The target was a signal peptide-containing protein from Acinetobacter, or possibly one domain of it: MKSFLISGAFALSLFSTLANAEYYKVYIKRDDSNIYMDTQAKLIIKTKYCYEYIYGEEAILIYDKYSYSNQLIFKNGEKCDVDWIAVIQ

The starting design was a 92-residue minibinder: GERRRMEERMRRMREQAKKNKQMEKWLRKLKKLRKRRKKLKKGSKDSKKVSRQIEELQKIIYGALPEKNPSPDPDPPPPKPVFYFLKNGQQQ

Modelled complex:
């Protein structure tokens, strides 16, 4: 009984999160510690413990507004967790 | 009207899931190519060939991605706290 219920709940939750994420192309540079900016899209991406030094390159933003597992993937394959994103006015 | 809009939303969700599965397949292949390149001698012909394969796959991946637009999505409640925007004249 225990394992049957646990397996079903976790599987559904994981699939929902992955199925709803959106993958975006961003063109970013590092502006400050854990701050990556796409000035063309007017977007700030705040990361966690991210030490990638980039000076303008394409990257992949995996984003779901209901997720705590958003990611920024750099061209070299390194991944950083995303804390939040914001729109620059 | 209403039934048509609901069917459209469900179709868009299925299309998004298909795109995500394809993207995941490409990212897995990219990861495998990077692992293979690490096993090769730097500067060798095989390493350069794998690097070209990585670049070609990246073109496919980035060409398939939409750009993140700042326009508001007609979503339910706002996804993030606004306090950092108003509180912080230090936004960078």
């Amino acid at each position: 009984m225990k394992s049957f219920l646990i397996s079903g709940a976790f599987a559904l939750s994981l699939f929902s999160t992955l199925a709803n994420a959106e993958y975006y192309k961003v063109y970013i540079k590092r502006d400050d510690s854990n701050i990556y900016m796409d000035t063309q899209a007017k977007l700030i991406i705040k990361t966690k413990y991210c030490y990638e030094y980039i000076y303008g390159e394409e990257a992949i933003l995996i984003y779901d507004k209901y997720s705590y597992s958003n990611q920024l993937i750099f061209k070299n394959g390194e991944k950083c967790d995303v804390d939040w994103i914001a729109v620059i006015q | 009207g209403e039934r048509r809009r609901m069917e459209e939303r469900m179709r868009r969700m299925r299309e998004q899931a298909k795109k995500n599965k394809q993207m995941e397949k490409w990212l897995r292949k990219l990861k495998k190519l990077r692992k293979r390149r690490k096993k090769l001698k730097k500067g060798s012909k095989d390493s350069k060939k794998v690097s070209r394969q990585i670049e070609e796959l990246q073109k496919i991946i980035y060409g398939a991605l939409p750009e993140k637009n700042p326009s508001p999505d007609p979503d339910p409640p706002p996804p993030k706290p606004v306090f950092y925007f108003l509180k912080n004249g230090q936004q960078q």

The binder's first helix lay against target Y23, while its second helix and the following loop covered strands bearing target Y24, K25 and I60. All structures and effects on binding described here were computed rather than measured.

The first variant combined N20W and L65W. Binder N20 had hydrogen-bonded to the backbone of target L18, A19 and A21, while L65 had rested on target Y23, Y24, K25 and I60. The predicted grip was greatly loosened. No reliable pose emerged, perhaps because the tryptophans were too bulky, and the start remained the current lead.

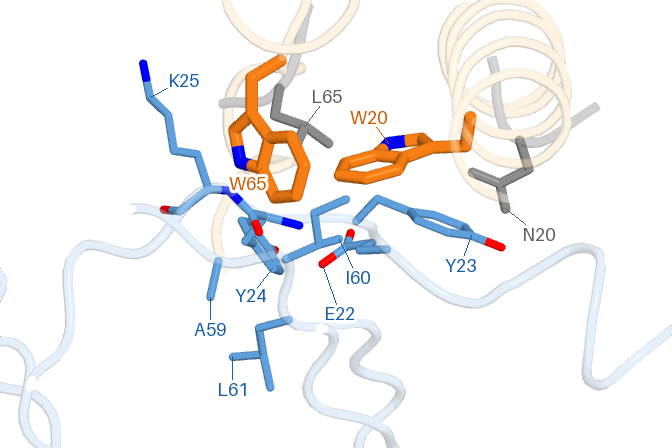
N20W and L65W are overlaid on the earlier pose, with old side chains gray, new ones orange and target residues, including Y23, K25 and I60, blue. In every panel, a dashed line is a polar contact in that particular model; the discussion ignores those that don't recur across predictions.

K68P and Y84H replaced a loop lysine touching target Y24, K25 and L43 and a strand tyrosine without a steady partner. The pair greatly boosted predicted affinity and became the current lead. In a shifted pose, binder P68 met target Y24, V26, A41 and L43, while H84 remained unengaged. Proline may have suited this nonpolar patch, although neither substitution was tested alone.

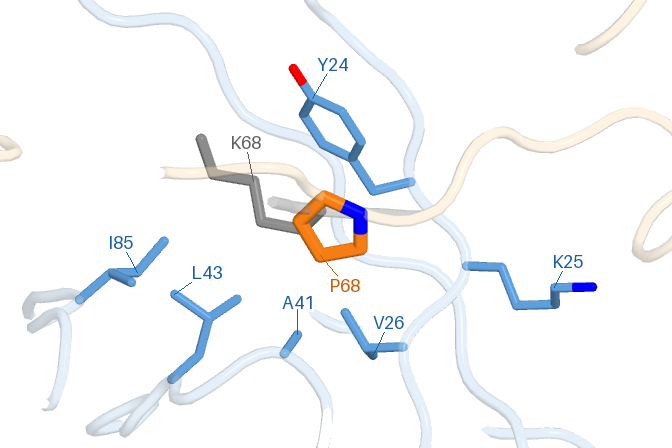
K68P is shown with target Y24, V26, A41 and L43.

P78W replaced a loop proline lying against target K65. It was neutral for modelled affinity and was not kept. The pose shifted and the tryptophan found no lasting contact, so its larger surface apparently went unused.

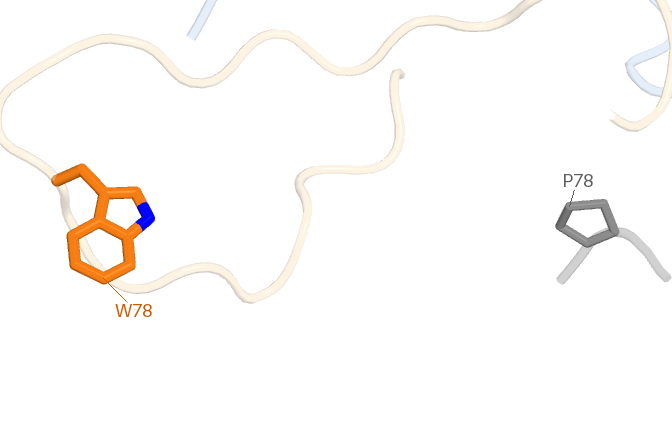
P78W is shown in the new pose, with no target residue close enough to draw.

Y62I and L65Y changed the second-helix tyrosine covering target K25, E58, A59 and I60, together with the nearby loop leucine. The variant was predicted to fall far short of the current lead. It could not be placed reliably, suggesting that this patch was sensitive to side-chain shape.

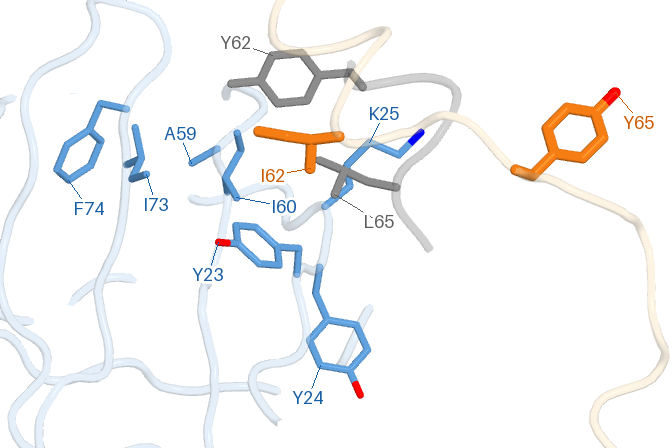
Y62I and L65Y are overlaid on the earlier pose beside target Y23, K25 and I60.

K87L and G89K altered the binder's tail, where K87 had no steady partner and G89 grazed target W84. The computed binding outlook was neutral, and neither was retained. Binder L87 reached target A86, but K89 was unengaged and P70 lost target V87 as the pose moved, changes that may have cancelled out.

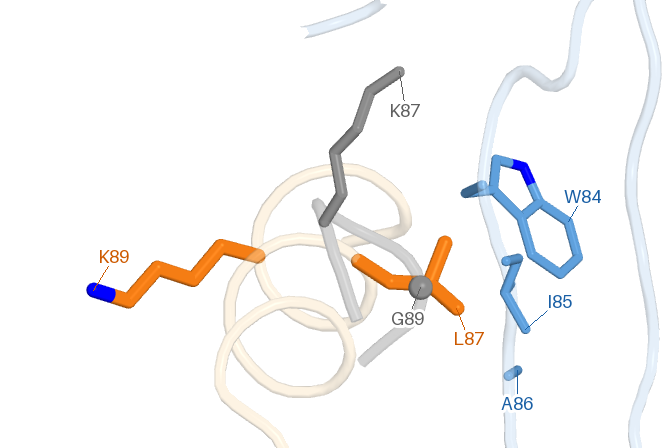
K87L and G89K are shown in the new pose with target W84, I85 and A86.

L86D placed a charge where a tail leucine had touched target I85. The predicted result was a wash, leaving the current lead unchanged. The aspartate made no steady contact, although the shifted pose brought binder Y62 against target K75, possibly in compensation.

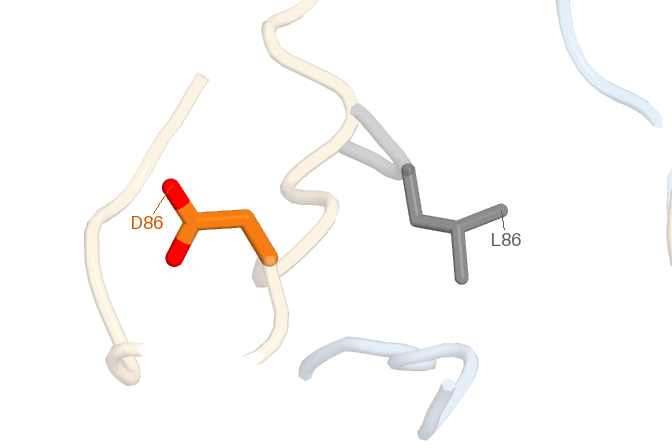
L86D is shown in the new pose, with no target residue within drawing range.

K87P replaced the unengaged tail lysine. The modelled grip stayed as it was, and the substitution was set aside. Proline also lacked a partner, and new contacts from binder F83 to target L43 and Y63 in the altered pose brought no evident benefit.

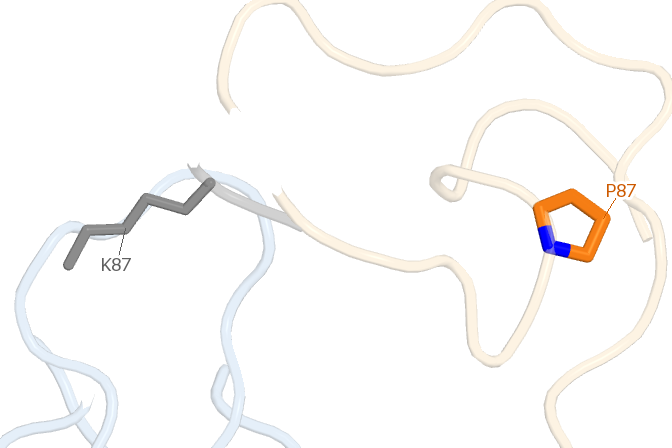
K87P is shown in the new pose, without nearby target residues.

P70L replaced a loop proline resting on target V87. It raised predicted affinity and was carried forward. In a new pose, the leucine reached target Y24, L43, Y63, I85 and V87, probably filling this hydrophobic patch more fully. Binder N69 also gained a backbone hydrogen bond to target Y24, and binder D73 a salt bridge with target K65.

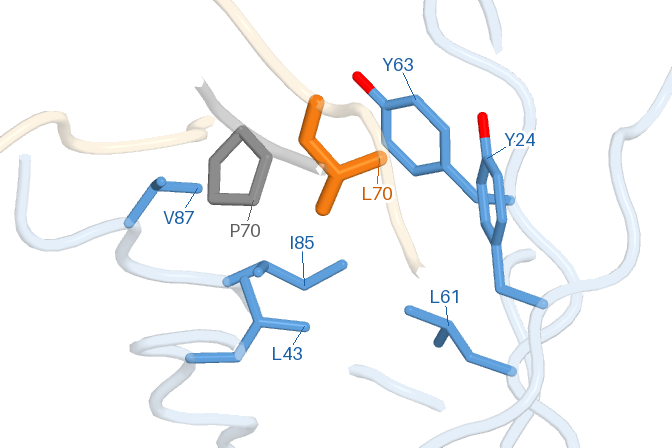
P70L is shown in the new pose among target Y24, L43, Y63, I85 and V87.

Y62W and F85Y altered the ring over target K25 and I60 and a strand residue that touched target A86 and I88 and paired with the backbone of target V87 and Q89. Computed affinity fell sharply. Binder W62 kept the tyrosine's contacts except target K75, whereas Y85 lost all steady contact. Disrupted strand pairing was a plausible cause, but the two effects could not be separated.

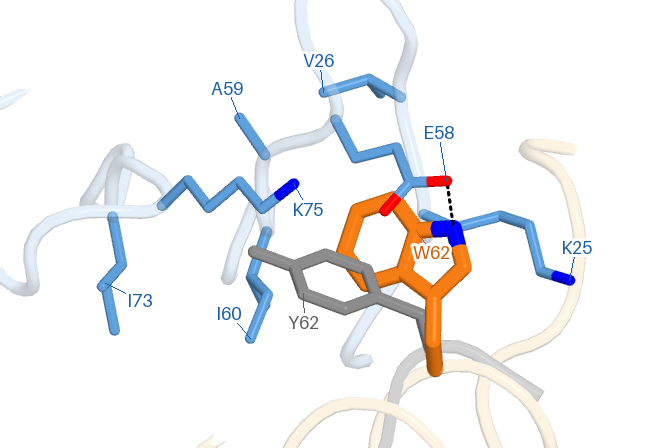
Y62W is shown with target K25, E58, I60 and K75.

K80R was paired with F83W. Binder K80 had touched target Y63, K65, S67 and Y68, while F83 had lain along target W84 to V87. The variant matched the current lead in predicted binding and was not adopted. The pose shifted, R80 kept only target Y68, and W83 disengaged; the contacts did not explain why this cost so little.

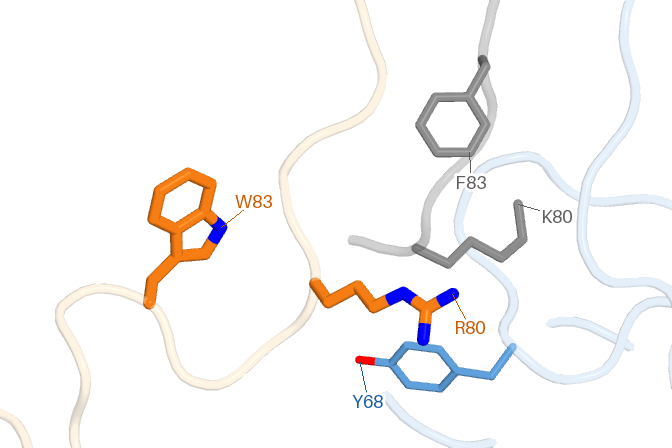
K80R and F83W are shown in the new pose with target Y68.

Y62H and L65Q replaced the binder residues that shared target K25 and I60. The predicted outlook was strongly negative. No dependable pose was obtained, possibly because the more polar side chains covered the nonpolar surface around target I60 poorly.

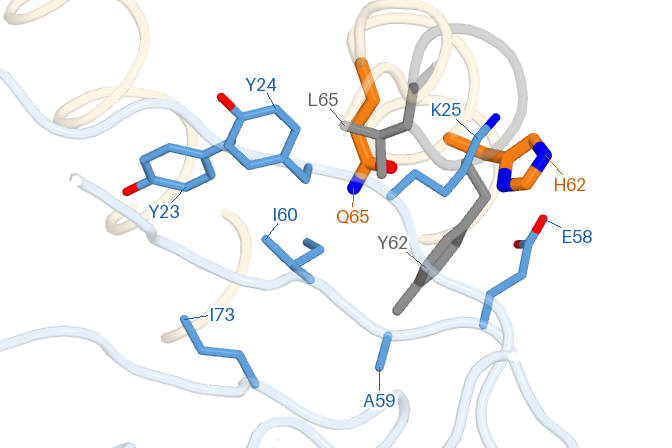
Y62H and L65Q are shown with target Y23, K25 and I60.

P81N replaced a loop proline against target Y68 and W84, while H84Y restored the original tyrosine beside target V87. The result was a predicted gain, and both entered the current lead. Binder N81 kept the packing and added hydrogen bonds to the backbone of target Y68, D83 and I85, while Y84 still touched target V87. Unlike proline, asparagine can donate hydrogen bonds from both backbone and side chain, which may have helped, although its contribution was not isolated.

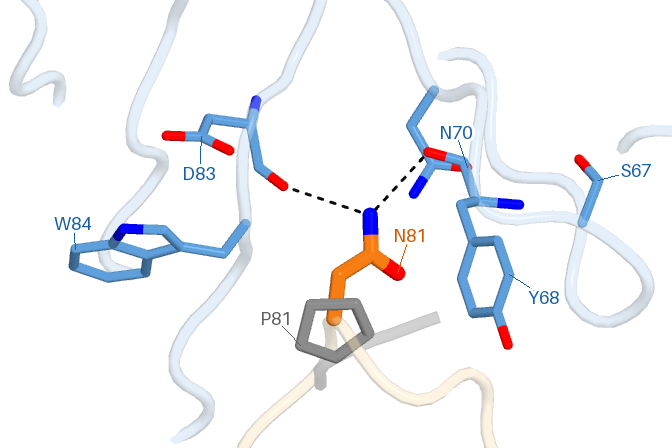
P81N is shown with target Y68, D83 and W84.

L27R and N69F changed a first-helix leucine grazing target Y23, I60 and I73 and the loop asparagine bonded to target Y24. The expected grip was loosened. Binder R27 leaned on target I73, while F69 only brushed target Y24. Loss of the hydrogen bond, or a charge beside nonpolar residues, may have been responsible.

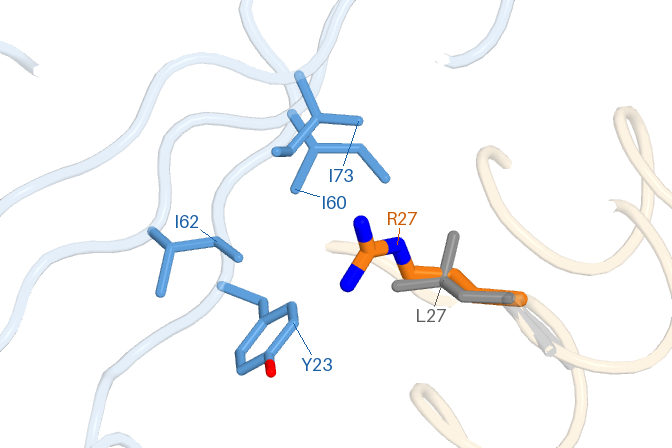
L27R is shown with target Y23, I60 and I73.

K87L was then tested alone, the lysine now touching target Q89 and lying near the like charge of target K42. It left predicted affinity intact and was not kept. Leucine removed the charge pairing and formed a backbone hydrogen bond with target Q89, suggesting that these peripheral interactions mattered little.

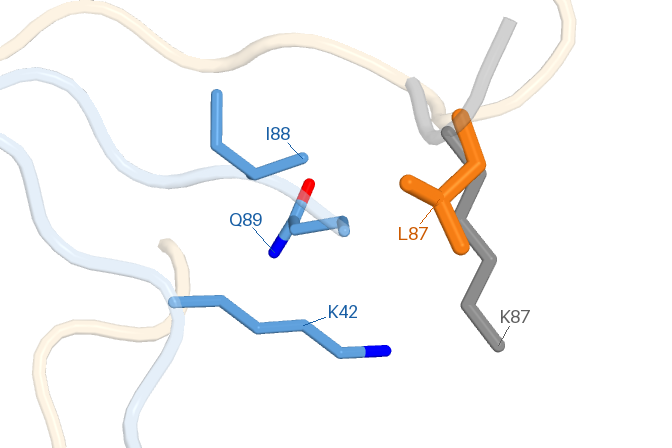
K87L is shown with target K42, I88 and Q89.

E24M and L70Y replaced a first-helix glutamate hydrogen-bonded to target Y23 and the leucine among target Y24, Y63, I85 and V87. Together they greatly reduced modelled affinity. Binder M24 touched target L18 instead, Y70 kept only target V87, and N69 lost its bond to target Y24. Tyrosine may have fitted poorly, although the missing glutamate bond could also have contributed.

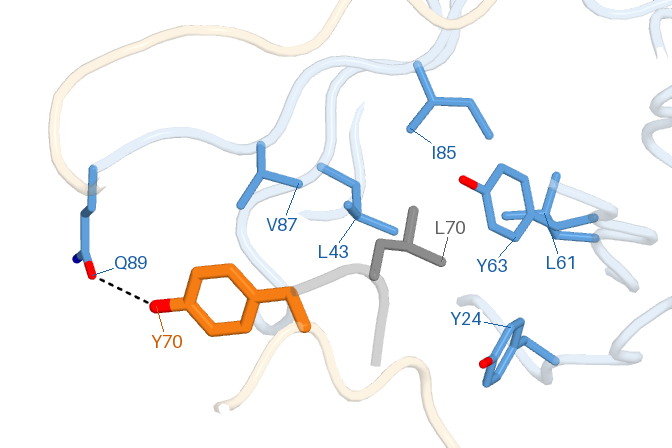
L70Y is shown with target Y24, Y63, I85 and V87.

L86D recurred in a background where the leucine only skimmed target Q89. It was predicted to outperform the current lead and was retained. The aspartate lightly touched target I88 and Q89, which explained little. Binder K87 no longer lay near target K42, but removing that repulsion through K87L had not helped.

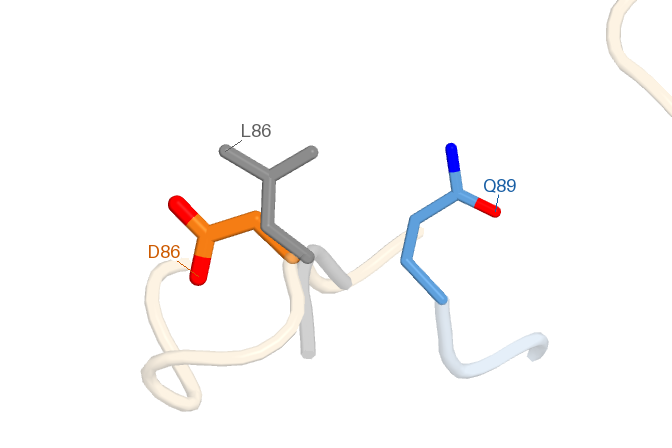
L86D is shown beside target Q89.

R34L and F83Y altered a first-helix arginine touching target N76 and bonded to the backbone of target K75, and the phenylalanine against target W84. The computed outlook was neutral, and neither was carried forward. Binder L34 kept only the packing, while Y83 preserved its predecessor's contacts, so the arginine's hydrogen bond appeared dispensable.

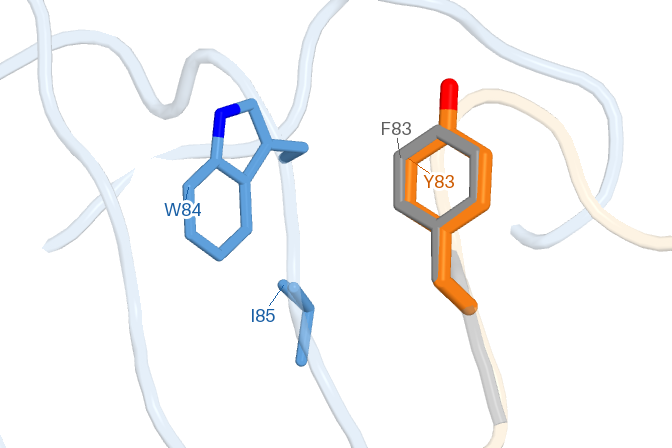
F83Y is shown with target W84 and I85.

Y62V removed the ring spanning target K25, E58, A59, I60 and K75. Against the current lead, the predicted outcome was a loss. Valine reached only target K25 and was probably too short to cover the patch.

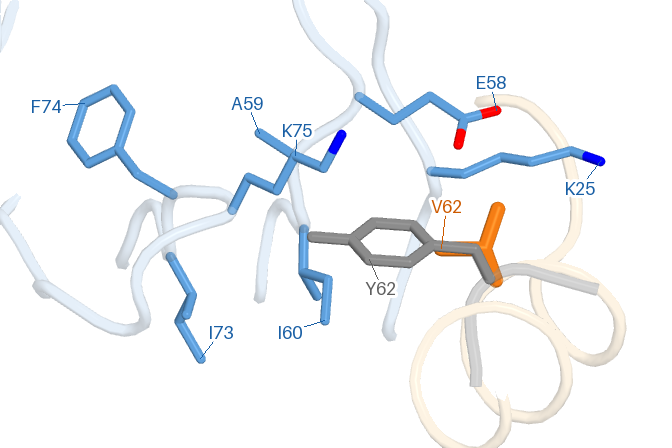
Y62V is shown with target K25, E58, A59, I60 and K75.

P66L and F83W replaced a loop proline that touched target Y24 and paired with the backbone of target K25, and the ring beside target W84. The modelled grip was much weakened. Both positions kept their contacts, and L66 added target E22 and Y23, but binder P77 and K80 left target Y66, and K80 lost its backbone bond to target K65. The local contacts did not explain the loss, which may have reflected rearrangement of the loop.

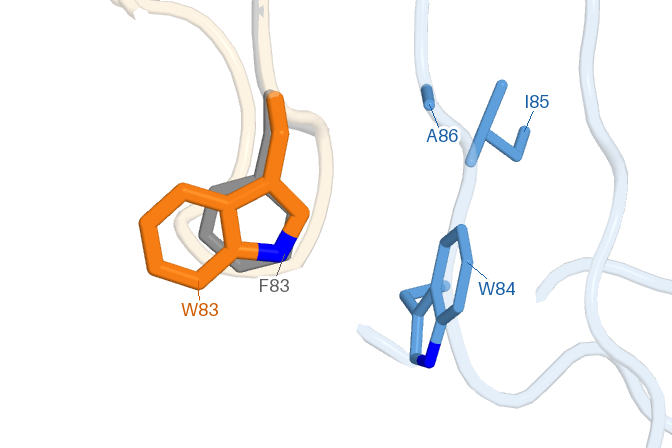
F83W is shown with target W84, I85 and A86.

The best design overall carried K68P, P70L, P81N and L86D, with Y84 restored, and was predicted to bind far better than the start: GERRRMEERMRRMREQAKKNKQMEKWLRKLKKLRKRRKKLKKGSKDSKKVSRQIEELQKIIYGALPEPNLSPDPDPPPPKNVFYFDKNGQQQ

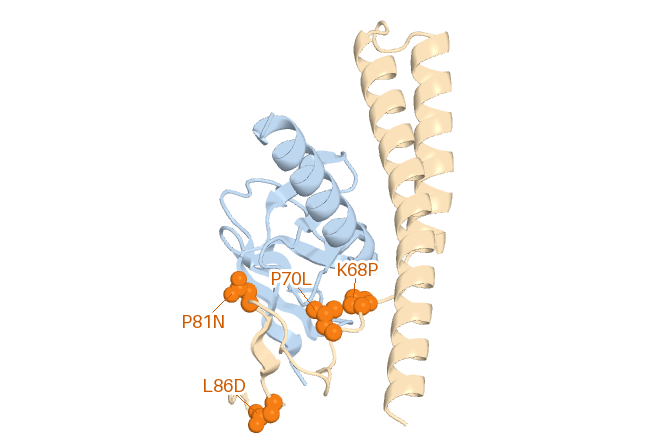
The final complex is shown with the target pale blue, the binder pale orange and side chains differing from the start as orange spheres.

Taken together, the predictions favored closely fitted nonpolar packing joined to backbone pairing along the target's strands. Around target K25 and I60, they preferred tyrosine at binder position 62 and leucine at 65, although the latter was never varied alone. Around target Y24, they favored prolines at binder positions 66 and 68, asparagine at 69, and a leucine at 70 reaching toward target Y63 and V87. Binder N81, F83 and F85 paired with the backbone of target I85, V87 and Q89, with tyrosine tolerated at binder position 83, while binder N20 and E24 supplied hydrogen bonds around target Y23. Aspartate at binder position 86 helped only in the later background, and substitutions at 78 and 87 offered nothing. The predictions argued against shortening binder Y62 to valine and, on the evidence of paired substitutions, against larger rings or more polar residues at 62 and 65, tyrosine at 70 or 85, and leucine at 66.